How can a small helical protein grip a stretch of beta sheet where oily and aromatic side chains lie among charged ones? It has to cover the nonpolar surface without stranding a charge away from water or a partner. That is the problem posed by this target, a CHRD domain-containing protein from Basidiomycota, and the binder is a minibinder of 63 residues with two helices.

The target sequence is MKWSALALALLPLTALAAPTNDKDWKNDHHDDKDADKWDDKHDDKQKYTDAFPFVFTSTIVAYASPDTIVNNSQVAVPGLADGWGQFAFGLNSEENVICYNISVWLRGNYSSPAVTATHIHQAVAGRAGPPRIAFPNPRILNGEDIEEFSWRRSVGCLYGPFTTGVVANGTDTGAGFTVAALEADPTGFFADTHTVQFPAGAIRGQLDFE

The starting binder is RELLDEYFKKMAELFDKQDKLAEEVKKELGLSKAEAKRLDMKVLEKQIRFFFEFVRSFQRKRR

Every structure here is computed, as is every verdict on binding, and none is measured. Each trial alters the incumbent, meaning the best design so far.

In the binder's first helix, Asp5 rests against the target's Tyr159 and hydrogen bonds to it. What follows from changing Asp5 to Met?

The replacement is predicted to impair binding and is dropped. Methionine touches the target's Cys157 and Tyr159 but makes no hydrogen bond, and binder Leu4 loses some contacts. The added nonpolar surface apparently does not repay those losses.

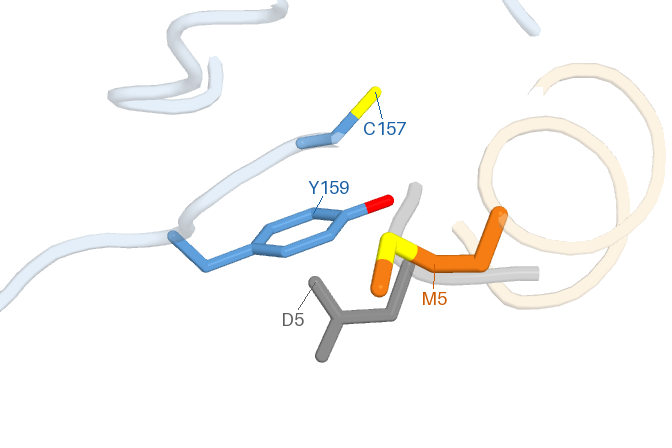
Asp5 to Met is shown with the old side chain gray, the new one orange, and the target's Cys157 and Tyr159 blue. Throughout, dashed lines are the polar contacts of just the one model drawn; the text follows the consensus of the predictions, so the two can differ.

Asp40, in the binder's second helix, lies against the target's Trp151 and hydrogen bonds to it. How does Asp40 to Ala fare?

Predicted binding is impaired, so the incumbent stays. Alanine still touches Trp151, but the hydrogen bond goes and the binder shifts. A methyl group may simply offer too little to so large a ring.

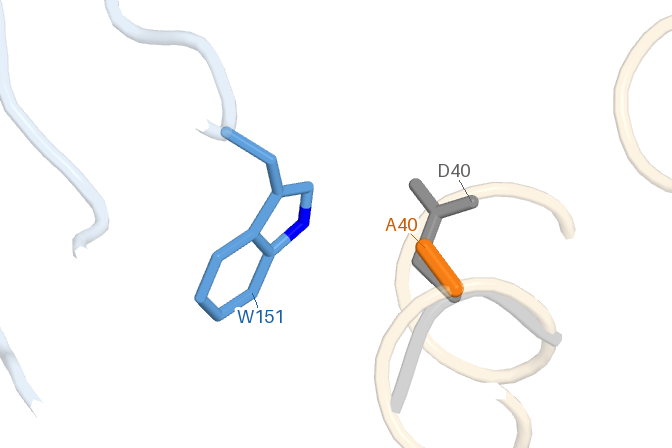
Asp40 to Ala appears beside target Trp151, with the old binder laid onto the new pose.

Further along that helix, binder Gln47 hydrogen bonds to the target's Arg153. What is the effect of Gln47 to Glu?

This trial is predicted to impair binding, and glutamine stays. Glutamate forms a salt bridge with Arg153, but the binder moves and its Arg60 loses a salt bridge to target Glu94. The local gain seems to be outweighed by losses elsewhere.

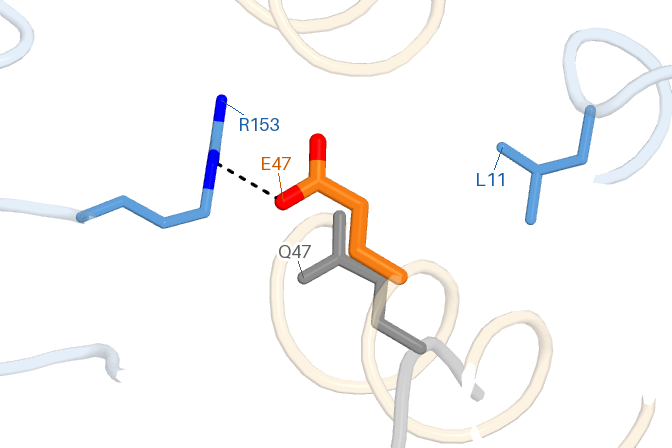
Gln47 to Glu is drawn with the target's Leu11 and Arg153.

The binder's first-helix Tyr7 touches target Phe52, while its loop residue Gln59 lies along target Phe56, Thr57 and Ser58, hydrogen bonding to the Thr57 backbone. What happens with Tyr7 to Phe and Gln59 to Arg together?

Modelled binding is about the same, and neither is kept. Phe7 has no lasting target contact in the shifted complex, whereas Arg59 reproduces the glutamine's contacts, which may explain why the pair is tolerated.

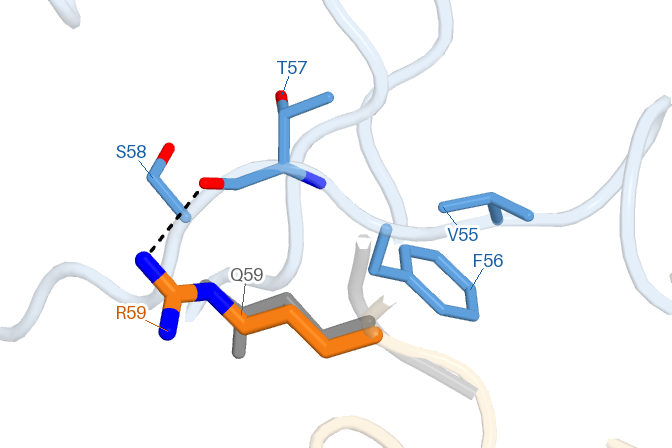
Gln59 to Arg is shown along target Val55, Phe56, Thr57 and Ser58, with the old binder laid onto the new pose.

Leu44, in the binder's second helix, nestles against the target's Trp84, Ser103 and Trp151. What if Leu44 to Ala accompanies Tyr7 to Phe, at the position touching target Phe52?

The pair is predicted to impair binding and is discarded. Ala44 reaches only Trp151, and Phe7 again loses Phe52. Reduced packing at position 44 is a plausible cause, though that replacement is not tested alone.

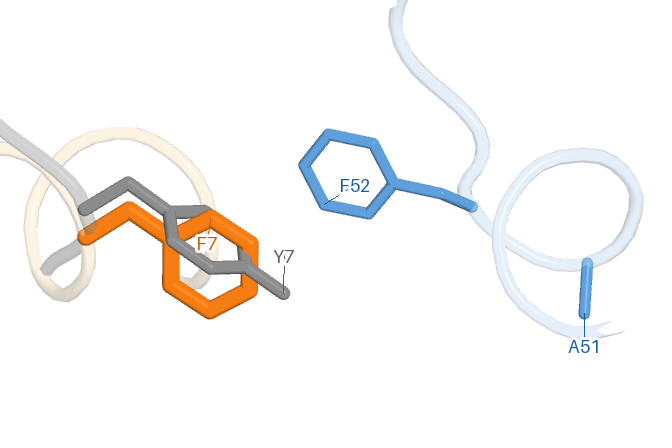
Tyr7 to Phe appears with the target's Ala51 and Phe52.

Early in the first helix, binder Leu4 sits among target Phe52, Phe54, Phe56, Cys99, Cys157 and Tyr159. How does Leu4 to Met compare?

Predicted binding hardly changes, so leucine remains. The binder shifts, and methionine retains only the phenylalanines. Perhaps that aromatic cluster supplies much of what this position contributes.

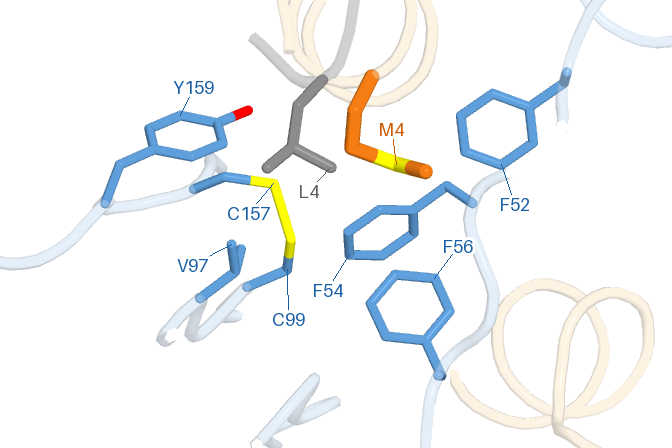
Leu4 to Met is drawn among target Phe52, Phe54, Phe56, Val97, Cys99, Cys157 and Tyr159.

The binder's Ala12, in the first helix, touches target Val155, and its own Phe54, in the second, touches target Phe52. What comes of Ala12 to Val with Phe54 to Trp?

Together they impair predicted binding and are set aside. Val12 still meets Val155, Trp54 meets target Phe56 instead, and binder Arg1 and Asp40 lose hydrogen bonds. Extra bulk at either position could be disturbing the fit.

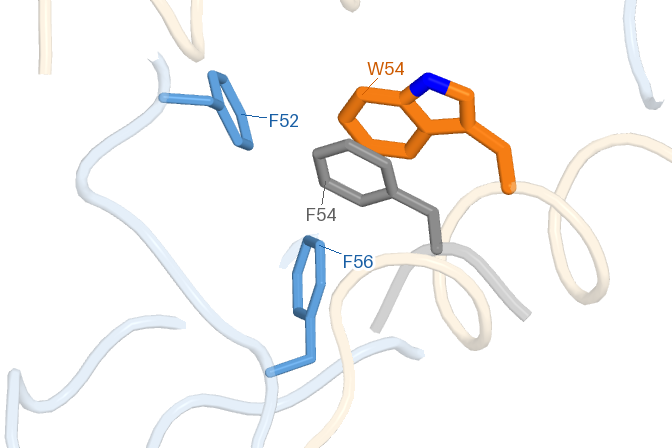
Binder Phe54 to Trp is shown near the target's Phe52 and Phe56.

Binder Phe15, in the first helix, leans on target Arg153, and binder Phe52, in the second, covers target Thr59, Val61, Ala88 and Glu210. What do Phe15 to Met and Phe52 to Glu do?

They are predicted to impair binding severely, and the incumbent stands. Met15 stays on Arg153 and adds a backbone hydrogen bond. Glu52 hydrogen bonds to target Gln86 but gives up the ring's packing and lies near the negative Glu210. Repulsion and lost nonpolar cover are likely costs, although the two replacements cannot be separated.

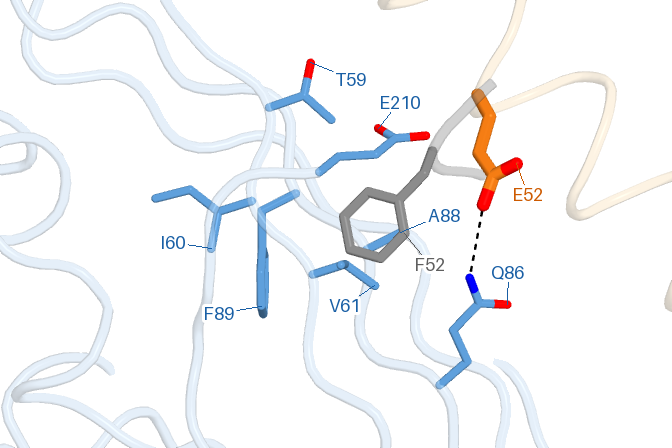
Binder Phe52 to Glu appears with target residues including Thr59, Val61, Gln86, Ala88 and Glu210.

The binder's first-helix Glu28 only grazes target Ser4, while its Leu44 contacts target Trp84, Ser103 and Trp151. Where do Glu28 to Leu and Leu44 to Phe lead?

Binding is expected to be impaired, so both are dropped. Leu28 finds no consistent partner, and Phe44 exchanges Trp84 for target Leu141 as the binder shifts. The ring may fit this space poorly, but Leu28 could also contribute.

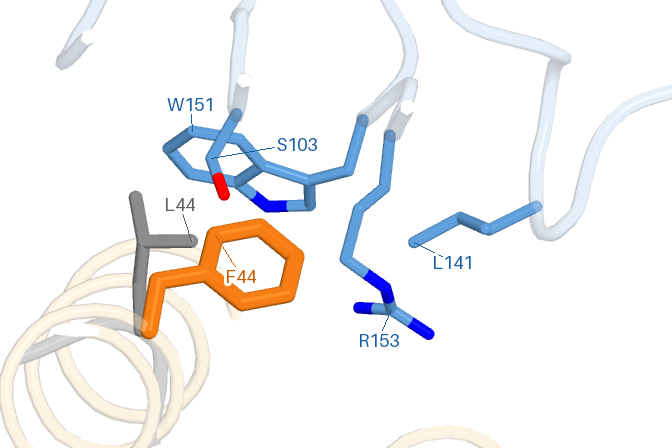
Leu44 to Phe is drawn with target Ser103, Leu141, Trp151 and Arg153, with the old binder laid onto the new pose.

From the second helix, binder Phe51 presses on target Ala88, Phe89, Tyr100 and Asn101, while binder Gln59 follows target Phe56 through Ser58. What results from Phe51 to Thr with Gln59 to Tyr?

Predicted binding is greatly impaired, and neither is retained. The binder can no longer be placed reliably, so there are no new contacts to read. Removing a ring from the sheet could be responsible, but this trial cannot assign blame.

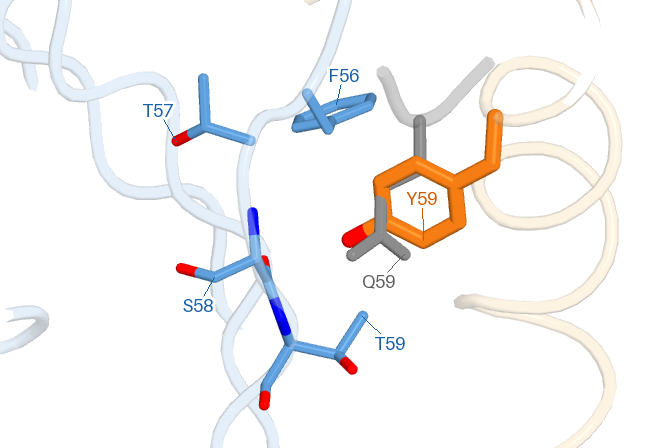
Gln59 to Tyr is shown by target Phe56, Thr57, Ser58 and Thr59, with the variant laid onto the earlier design's pose.

Lys37, in the binder's second helix, has no persistent contact with the target. What does Lys37 to Arg bring?

It is predicted to improve binding, and this variant becomes the incumbent. Arg37 lies against target Trp151. Since the charge is unchanged, the likely advantage is arginine's flat guanidinium group, which suits an aromatic surface.

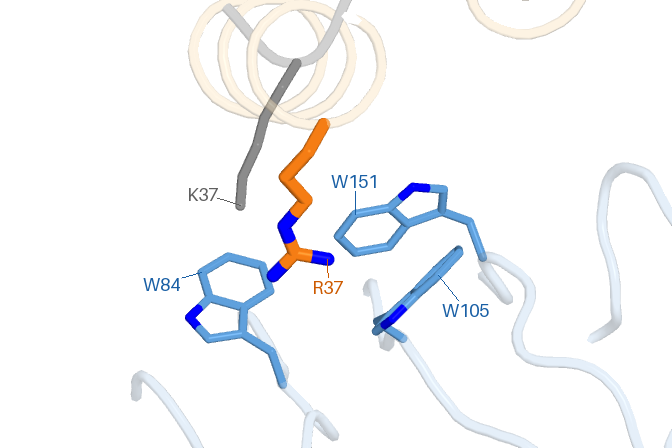
Lys37 to Arg appears with the target's Trp84, Trp105 and Trp151.

In the same helix, binder Phe50 touches Leu13 and Leu16 in a target loop. How does Phe50 to Trp turn out?

The replacement impairs modelled binding and is not kept. Tryptophan holds only Leu16, and binder Arg60 loses its backbone hydrogen bond to target Phe56. The larger ring probably matches the leucines less well.

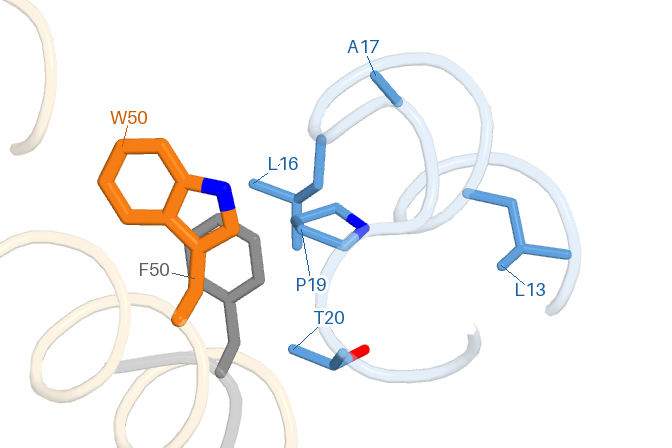
Phe50 to Trp is drawn with target Leu13, Leu16, Ala17, Pro19 and Thr20.

Binder Phe51 rests on the target's Ala88, Phe89, Tyr100 and Asn101. What happens with Phe51 to Val alone?

This is predicted to impair binding drastically, so phenylalanine stays. No dependable placement of the binder emerges. Valine is nonpolar but short and branched like threonine, suggesting that this site needs the reach and breadth of the ring.

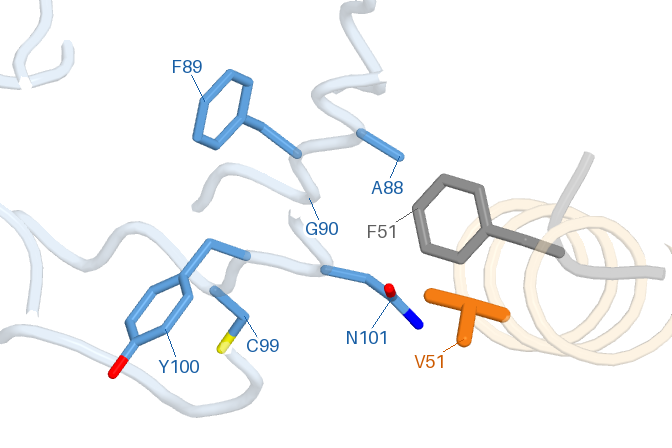
Phe51 to Val is shown with target Ala88, Phe89, Gly90, Cys99, Tyr100 and Asn101.

In the incumbent, Leu44 touches target Trp84 and Trp151, and Gln59 touches target Phe56 and Thr57, hydrogen bonding to the latter's backbone. What about Leu44 to Ile with Gln59 to Met?

The pair is predicted to improve binding, and both join Arg37 in the incumbent. Ile44 touches only Trp151, Met59 meets target Phe56 and Ser58, and binder Leu3 gains target Phe54. With a hydrogen bond lost, the contacts do not readily explain the gain, and neither replacement can claim it alone.

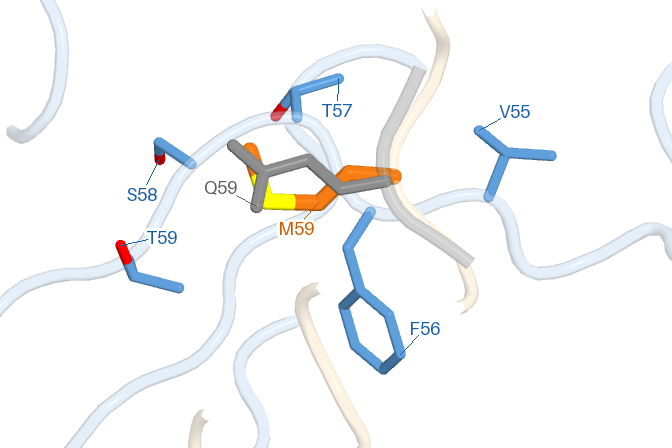
Gln59 to Met appears along target Val55, Phe56, Thr57, Ser58 and Thr59.

Binder Asp40 now touches target Trp151 without a hydrogen bond. Binder Phe58, ending the second helix, contacts target Phe52, Phe54 and Phe56 and pairs with the Phe56 backbone. How do Asp40 to Met and Phe58 to His fare?

Predicted binding improves, and both are carried forward. Met40 lies on Trp151, while His58 keeps Phe52, Phe56 and the backbone hydrogen bond. Methionine may suit the tryptophan better than an unpaired carboxylate or a small alanine, but its share of the gain is unknown.

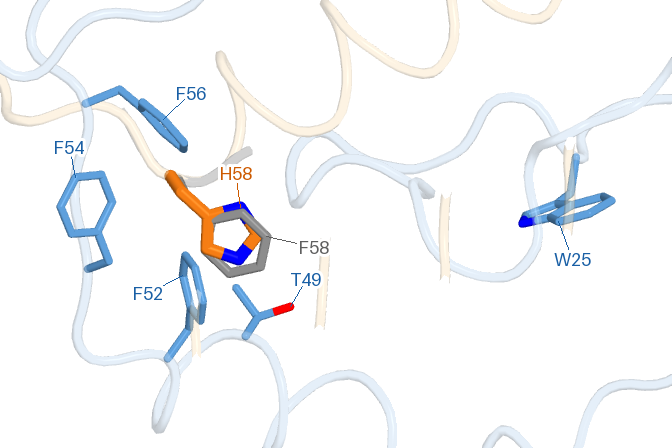
Phe58 to His is drawn with target Trp25, Thr49, Phe52, Phe54 and Phe56.

The best design overall carries Lys37 to Arg, Asp40 to Met, Leu44 to Ile, Phe58 to His and Gln59 to Met. It is predicted to bind far better than the start, with a confidently modelled interface.

Its sequence is RELLDEYFKKMAELFDKQDKLAEEVKKELGLSKAEARRLMMKVIEKQIRFFFEFVRSHMRKRR

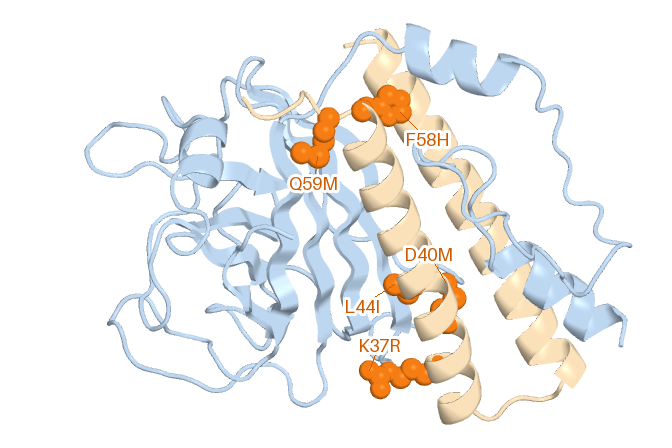
The whole final complex shows the target in pale blue, the binder in pale orange, and side chains that differ from the start as orange spheres.

The predictions favor a binder that lays phenylalanines across the target's sheet. The evidence is clearest for binder Phe51 and less direct for binder Phe52. The binder's Leu4 and Phe8 extend this nonpolar cover, with methionine tolerated at position 4. Around target Trp151, the favored binder has arginine at 37, along with methionine at 40 and isoleucine at 44, the latter two supported only as members of pairs, as are His58 and Met59.

Polar contacts complete the modelled interface: binder Asp5 with target Tyr159, binder Asp16, Asp19 and Gln47 with target Arg153, and binder Arg56 and Arg60 with target Glu210 and Glu94 respectively. Binder positions 58 and 60 also pair with the target's Phe56 backbone.

In the binder, the predictions argue against short branched side chains at 51, methionine at 5, alanine at 40, glutamate at 47 and tryptophan at 50. Paired trials also counsel caution about an acid at 52, alanine or phenylalanine at 44, and added bulk at 12 and 54.